# Reading a minibinder's interface with a YigZ family protein

An arginine projects from a helix of the target, a YigZ family protein from Latilactobacillus, about a turn beyond a pair of glycines. A 64-residue minibinder is modelled across this site. All structures and binding outcomes here come from computation, not measurement.

Target sequence: MESYLTVQADGQFELEIKKSRFICQIARVSDEAAAQDFIDQVRKTHTKANHNCFAYQLGQPANIQKQSDDGEPSGTAGVPILEVLRQMQLTNLCVVVTRYFGGTKLGTGGLIRAYSHATSAALEHLGIVQGIEQTACQLTIDYAQFDSLQNRLAQLALTAQDIQYTTNIQLTVWLPTEEVPAFEAQMTELLNGQLTLGLGQQQFNEVPISAQAIHDLRYQK

Starting binder: MTKKELKYYYDLAVEYMDKYPEIAEQMFDGELREKFIKDNGLTEEQFMDVLWFYLIPGYKYENQ

Folding the sequences together gives this model.
């Protein structure tokens, strides 16, 4: 598992559609217990709302999915919320869309559109991130090679960190784990094999990603 | 598909769901989806573009 997609942070966003208020609240959650706690908290806050509809998707790859219409007509709320999460491949989040009826009927198609739109607008407002696993690559090189290395790192948009000046130079470069084999090959070529490269710790770093970029990754457009 | 074509089919999809409310969610997958595609002479690829536009209106064209 090299990457995942999720919402950047917990938050909310409100839309008005045909005089109804749709309040979409989103939280990052790692299991069903956390998802249910979040749903319960939203429902306690909005006890007088007509509906508190929800969906969540958990796991990587996603293997737990749940949704609820909470009194809206069957298939008109929970399903469209979940469909946004599925199409965007988002995981480890829970979405609750609270509706206060404003007096104008939306029809079945209008409801499906409203709940999907409230969800996607909230995601756009809060931001979407891609979590990418990175590895610390530890390099040992000769002093004569340092300028060449730093020039190549700059060309790759990488940064040498924790530089130690002893009888040789030791430094660390963080990069996506899947790119490590190619990086090793590039460094070996640049330095004529005169280096030692070790692998240290790994961690996920989250970077912003747009809905358009997710579409392009999924459908190769 | 152009933005104008996507908006046309989006509005039409809403009309289909209103006409067949018992199976409206099948616009995502099922009989209503197949009927919509056939009636409108769409390819599967074109329908996926309509679906994305329908679900995610900020996609491509909805800058605020």
């Amino acid at each position: 598992m090299e990457s995942y997609l999720t919402v950047q942070a917990d938050g909310q966003f409100e839309l008005e559609i045909k005089k109804s208020r749709f309040i979409c609240q989103i939280a990052r959650v790692s299991d069903e217990a956390a998802a249910q706690d979040f749903i319960d908290q939203v429902r306690k806050t909005h006890t007088k709302a007509n509906h508190n509809c929800f969906a969540y998707q958990l796991g990587q790859p996603a293997n737990i999915q749940k949704q609820s219409d909470d009194g809206e007509p069957s298939g008109t709320a929970g399903v469209p919320i979940l469909e946004v999460l599925r199409q965007m491949q988002l995981t480890n989040l829970c979405v609750v869309v609270t509706r206060y009826f404003g007096g104008t009927k939306l029809g079945t198609g209008g409801l499906i559109r409203a709940y999907s739109h409230a969800t996607s607008a909230a995601l756009e407002h809060l931001g979407i991130v891609q979590g990418i696993e990175q590895t610390a690559c530890q390099l040992t090189i000769d002093y004569a090679q340092f300028d060449s290395l730093q020039n190549r790192l700059a060309q790759l948009a990488l940064t040498a960190q924790d530089i130690q000046y002893t009888t040789n130079i030791q430094l660390t470069v963080w990069l996506p784990t899947e790119e490590v084999p190619a990086f090793e090959a590039q460094m070996t070529e640049l330095l004529n094999g005169q280096l030692t490269l070790g692998l240290g710790q790994q961690q996920f770093n989250e970077v912003p990603i747009s809905a358009q970029a997710i579409h392009d990754l999924r459908y190769q457009k | 598909m152009t933005k104008k074509e996507l908006k046309y089919y989006y509005d039409l999809a809403v009309e289909y769901m209103d006409k067949y409310p018992e199976i409206a969610e099948q616009m995502f997958d099922g009989e209503l989806r197949e009927k919509f595609i056939k009636d409108n002479g769409l390819t599967e690829e074109q329908f996926m573009d309509v679906l994305w536009f329908y679900l995610i209106p900020g996609y491509k064209y909805e800058n605020q």

That arginine is the target's R113. Each variant below makes replacements in the parent, the best binder so far, and is compared with it. Replacements carry forward only when a variant becomes the parent.

## Around the target's T108 and M88

Q: Binder P21, in a loop, rests against target T108. Is P21->H predicted to be harmful or helpful?

A: Harmful, apparently. Histidine finds no lasting contact, and binder D18 loses its hydrogen bond to target G109. Proline's rigidity may position this stretch.

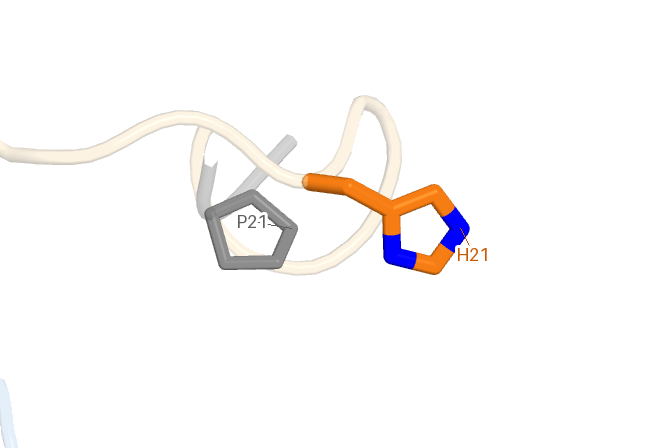
P21->H, with the old side chain in gray overlaid on the new pose in orange; target residues, otherwise blue, are too distant to appear. Here and below, any dashes link polar atoms that lie close in one sampled model; the discussion ignores those that don't recur across predictions.

Q: Binder D18 hydrogen-bonds to the backbone of target T108 and G109. Does D18->A improve predicted recognition?

A: No, recognition worsens. Alanine only grazes target T108, and binder P21 loses its contact there. Aspartate probably suits the exposed backbone NH groups at the start of this target helix.

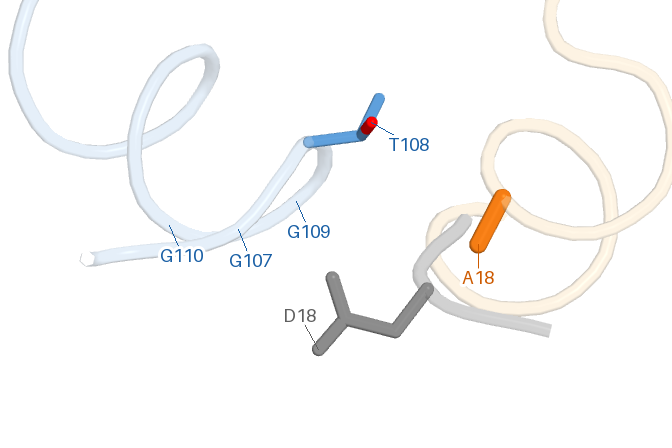
D18->A beside target T108 and G109.

Q: Binder A24 brushes target T108 and I112, while binder I56 meets target M88 and S120. Does A24->I/I56->F impair modelled binding?

A: No, binding is left about intact, and the parent stays. The new isoleucine reaches target G75 and T108, and phenylalanine adds target V84 and Q87. Contacts lost by binder P21, E25 and F28 may offset these gains.

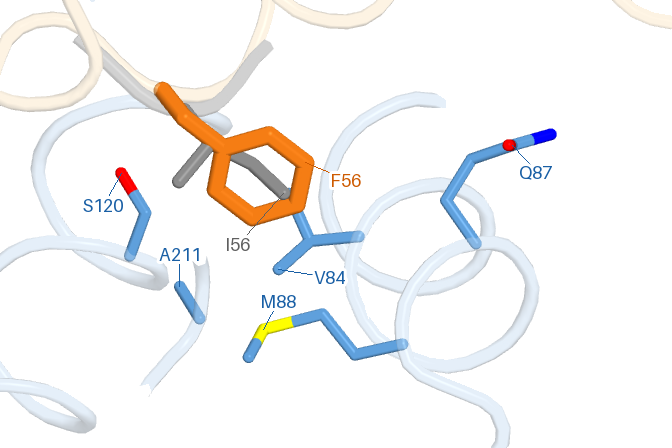
I56->F among target V84, Q87, M88 and S120.

## The target's central helices and their edges

Q: Binder M48 touches target Y219. Binder L55 lies against target E83 and V84, its backbone hydrogen-bonded to S120. Is predicted binding stronger or weaker with M48->V/L55->Q?

A: Weaker. Valine makes only glancing contacts, and glutamine keeps the backbone bond but loses leucine's packing. Either loss of nonpolar contact could be responsible.

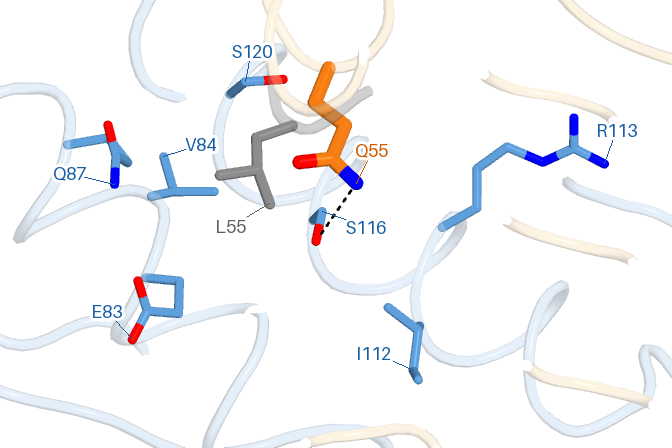
L55->Q near target E83, V84 and S120.

Q: Binder D18 bonds to the target backbone at T108 and G109, while binder K60 skims target Q212. Is D18->Q/K60->T harmful or helpful in the model?

A: Very harmful, apparently. Glutamine loses those hydrogen bonds, and binder P21 leaves target T108. Threonine still skims target Q212, so suspicion falls on position 18, though the pair does not isolate it.

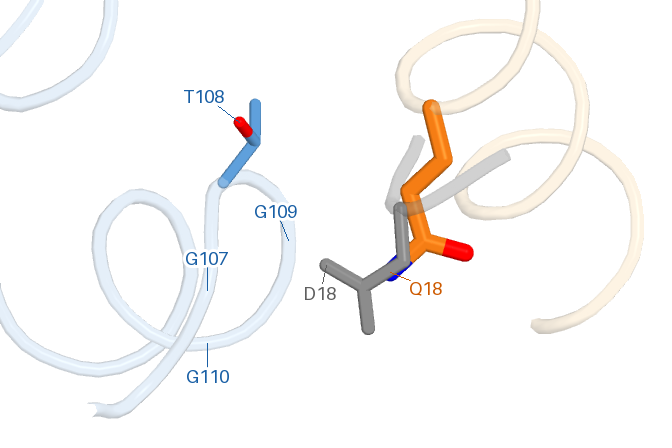
D18->Q beside target T108 and G109.

Q: Binder M17 covers target G109 and I112, and binder L55 meets target E83 and V84. Does M17->H/L55->K confer better computed recognition?

A: No, it worsens greatly. The model cannot place the binder reliably, so contacts offer no explanation. Burying polar groups in place of nonpolar ones may be costly.

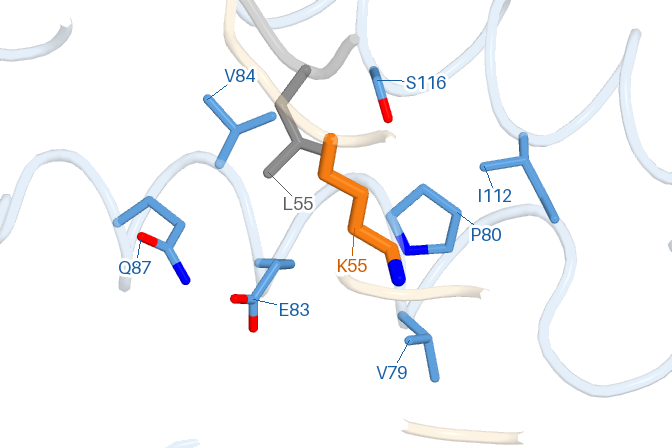
L55->K with target E83, V84 and I112.

Q: Binder Y10 leans on and hydrogen-bonds to target R113. Binder F28 nestles among target V79, P80, E83 and I112. Does Y10->N/F28->I impair predicted binding?

A: Yes, binding is impaired. Asparagine still bonds to target R113, and binder D11 gains a salt bridge there, but isoleucine retains only target E83. The smaller side chains probably leave too much surface uncovered.

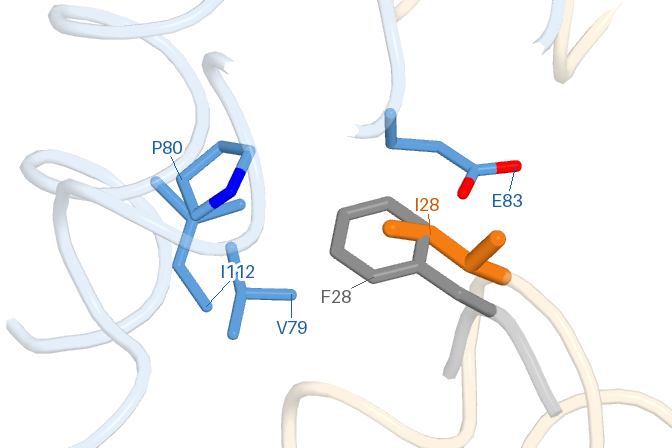
F28->I facing target V79, P80, E83 and I112.

Q: Binder D49 lightly touches target H215, and binder L55 sits against target E83 and V84. Which word fits the expected binding of D49->L/L55->F: stronger or weaker?

A: Weaker. Position 49 remains marginal, while phenylalanine only brushes target V84, S116 and S120 and loses the backbone bond. The ring may fit poorly in leucine's space.

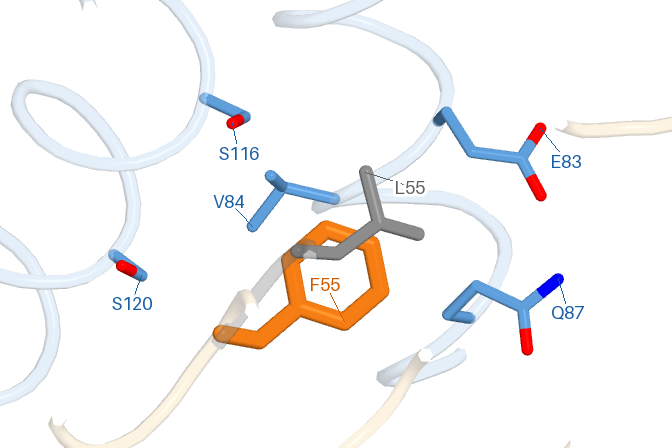
L55->F near target V84, S116 and S120.

Q: Is L55->Y alone, at that same contact with target E83 and V84, predicted to harm or help?

A: To harm, and by a lot. Tyrosine meets target S116 instead, the backbone bond to target S120 disappears, and binder W52 loses its hydrogen bond to target Q87. This supports a preference for a compact aliphatic side chain.

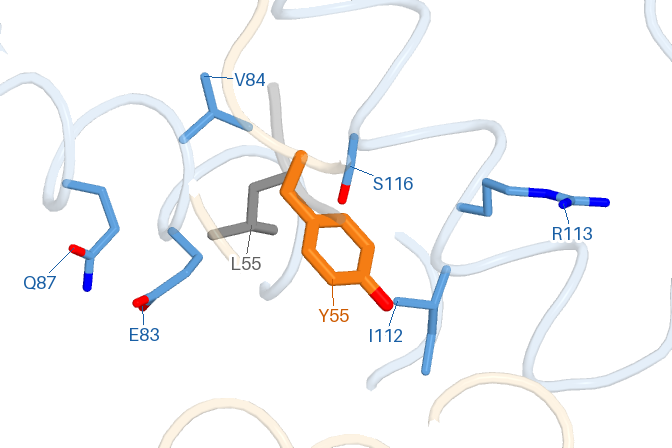
L55->Y near target E83, V84 and S116.

## The surfaces around the target's H215 and V79

Q: Binder D29 has no stable target partner. Binder W52 hydrogen-bonds to target Q87 and also touches M88, I214, H215 and Y219. Does D29->S/W52->F improve modelled recognition?

A: No, recognition worsens. Serine stays unengaged, and phenylalanine keeps only target Q87 and H215, without the hydrogen bond. The smaller ring may matter, but so might the altered binder loop at position 29.

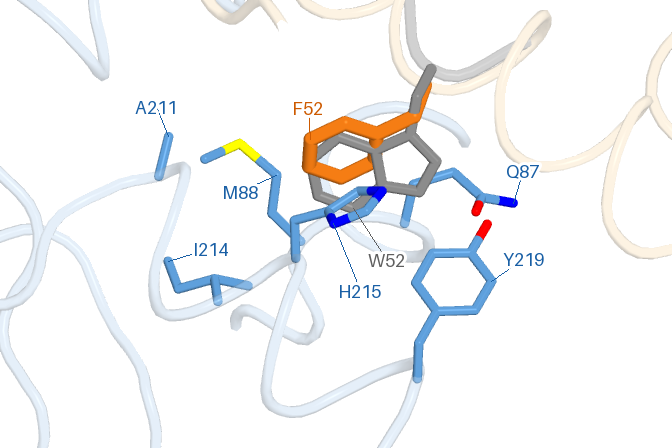
W52->F among target Q87, M88, H215 and Y219.

Q: Binder F28 fits against target V79, P80, E83 and I112. Does F28->Y impair computed binding?

A: Yes, it does. Tyrosine touches the same residues, so the contacts do not explain the result. Its hydroxyl may be costly to bury.

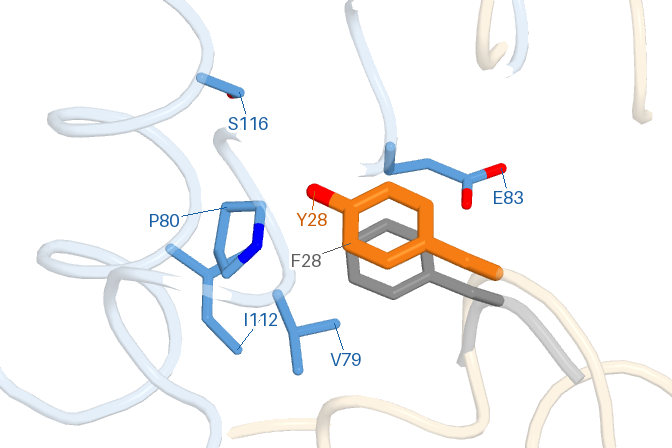
F28->Y facing target V79, P80, E83 and I112.

Q: Y10->Q/F28->V replaces the binder's rings at target R113 and the V79 patch. Is predicted binding stronger or weaker?

A: Far weaker. No dependable arrangement of the complex emerges. Losing both aromatic surfaces is a plausible cause, though their shares cannot be separated.

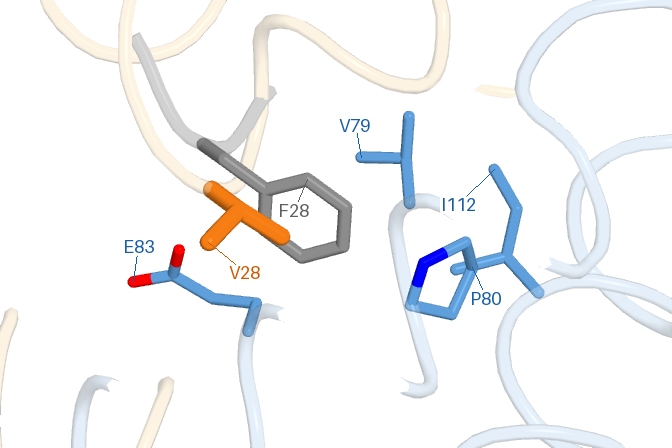
F28->V with target V79, P80, E83 and I112.

Q: Binder W52 spans the target's Q87 and H215 helices, and binder P57 touches target H117. Is W52->F/P57->A harmful or helpful to predicted binding?

A: Helpful, apparently, and this variant becomes the parent. Phenylalanine settles against target A211, Q212 and H215. Alanine has no lasting contact, but binder Y59 now meets target H117 and S120, and binder Y54's backbone bonds to that histidine. Removing proline may let the binder helix reseat. Since W52->F also appears in a losing pair, context seems to matter, and neither replacement earns the credit alone.

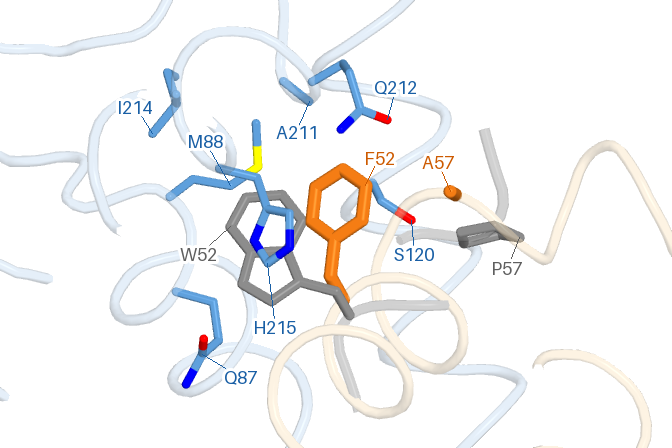
W52->F/P57->A near target S120, A211, Q212 and H215.

Q: Binder E25 touches target G75 and V79, and binder L51 touches target Q87. Does E25->D/L51->I confer improved recognition in the model?

A: No, recognition is about unchanged, and the parent stays. Both residues keep their partners, probably because their chemistry changes little.

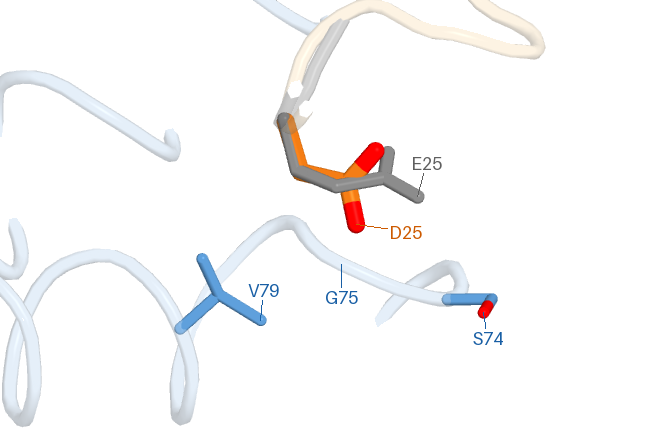
E25->D beside target S74, G75 and V79.

Q: Binder E25 lies by target G75 and V79, and binder F52 by target A211, Q212 and H215. Is E25->N/F52->S expected to impair binding?

A: Yes, binding suffers. Asparagine keeps only target G75, and serine merely grazes target H215 and R218. Lost aromatic packing is a likely cause, though position 25 may contribute.

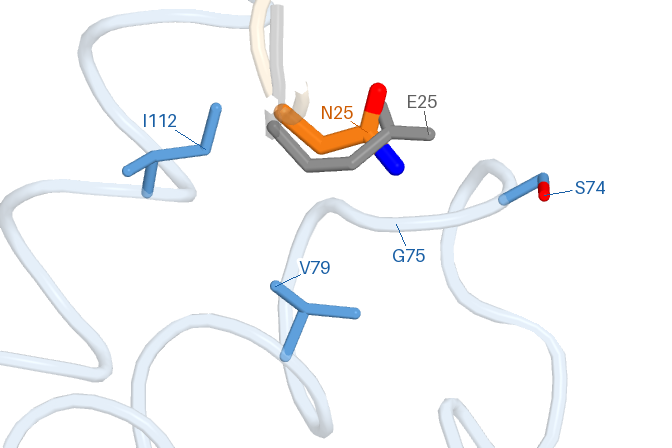
E25->N beside target G75, V79 and I112.

## Along the target helix from G109 to E124

Q: Binder Y54 rests on target I112 and R113 and hydrogen-bonds to the backbone of G109. Pick the word for predicted binding with Y54->F: stronger or weaker?

A: Stronger, and this variant becomes the parent. The bond to target G109 goes, but the ring's packing and the backbone bond to target H117 remain. Binder L55 gains contact with target S116, and binder I56 a backbone bond to target S120. Perhaps the hydroxyl's bond does not repay the cost of shedding water.

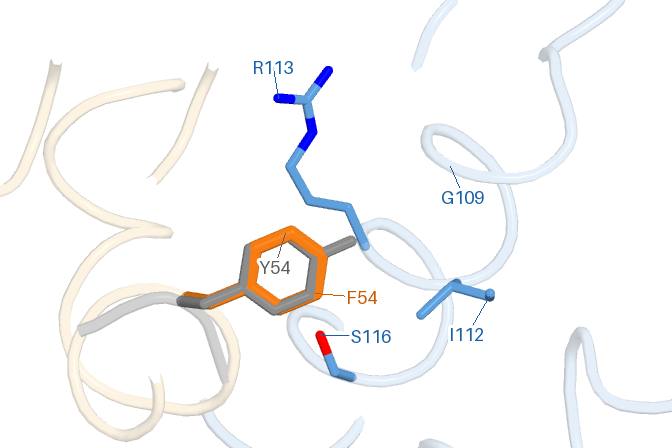
Y54->F among target G109, I112, R113 and S116.

Q: Binder K60 now forms a salt bridge with target E124. Is K60->Q predicted to be harmful or helpful?

A: Neither, apparently, so lysine stays. Glutamine hardly reaches target E124, and binder I56 loses its backbone bond to target S120. The salt bridge seems to add little.

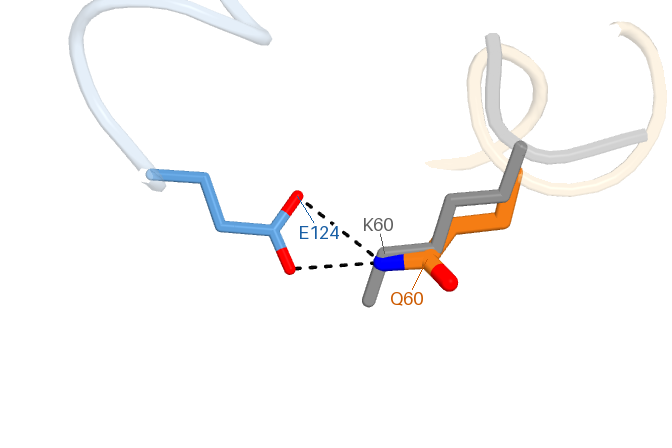
K60->Q beside target E124.

## The whole interface

The best design carries W52->F/Y54->F/P57->A and is predicted to bind far better than the start, with a confidently modelled interface.

Final binder: MTKKELKYYYDLAVEYMDKYPEIAEQMFDGELREKFIKDNGLTEEQFMDVLFFFLIAGYKYENQ

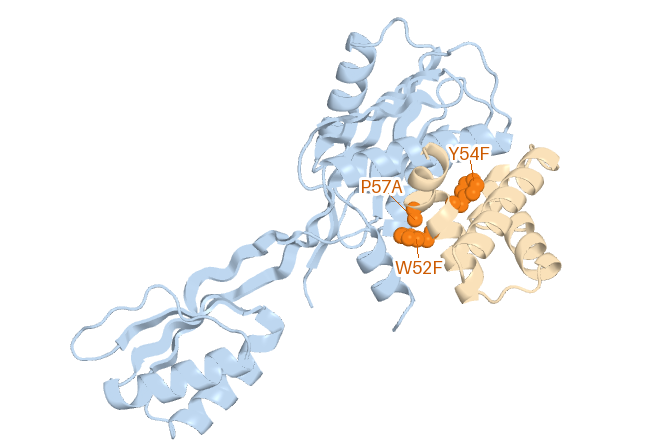
The final complex, with the target pale blue, the binder pale orange and side chains that differ from the start as orange spheres.

The predictions favor a nonpolar binder core: F28 against target V79, P80 and I112, F54 against target I112 and R113, and L55 against target E83 and V84. Beside it, they favor binder D18 for hydrogen bonds to the target's T108 and G109 backbone, with binder P21 close by. Binder F52, facing target H215, is favored together with A57. Support for keeping binder Y10, M17 and M48 comes only from paired replacements, while positions 24, 51, 56 and 60 tolerate the changes tried.

In the binder, the predictions argue against ring hydroxyls at 28 and 54 and against giving up D18 or P21. With less certainty where replacements come in pairs, they also disfavor small side chains at 28 and 52, and polar or aromatic ones at 55.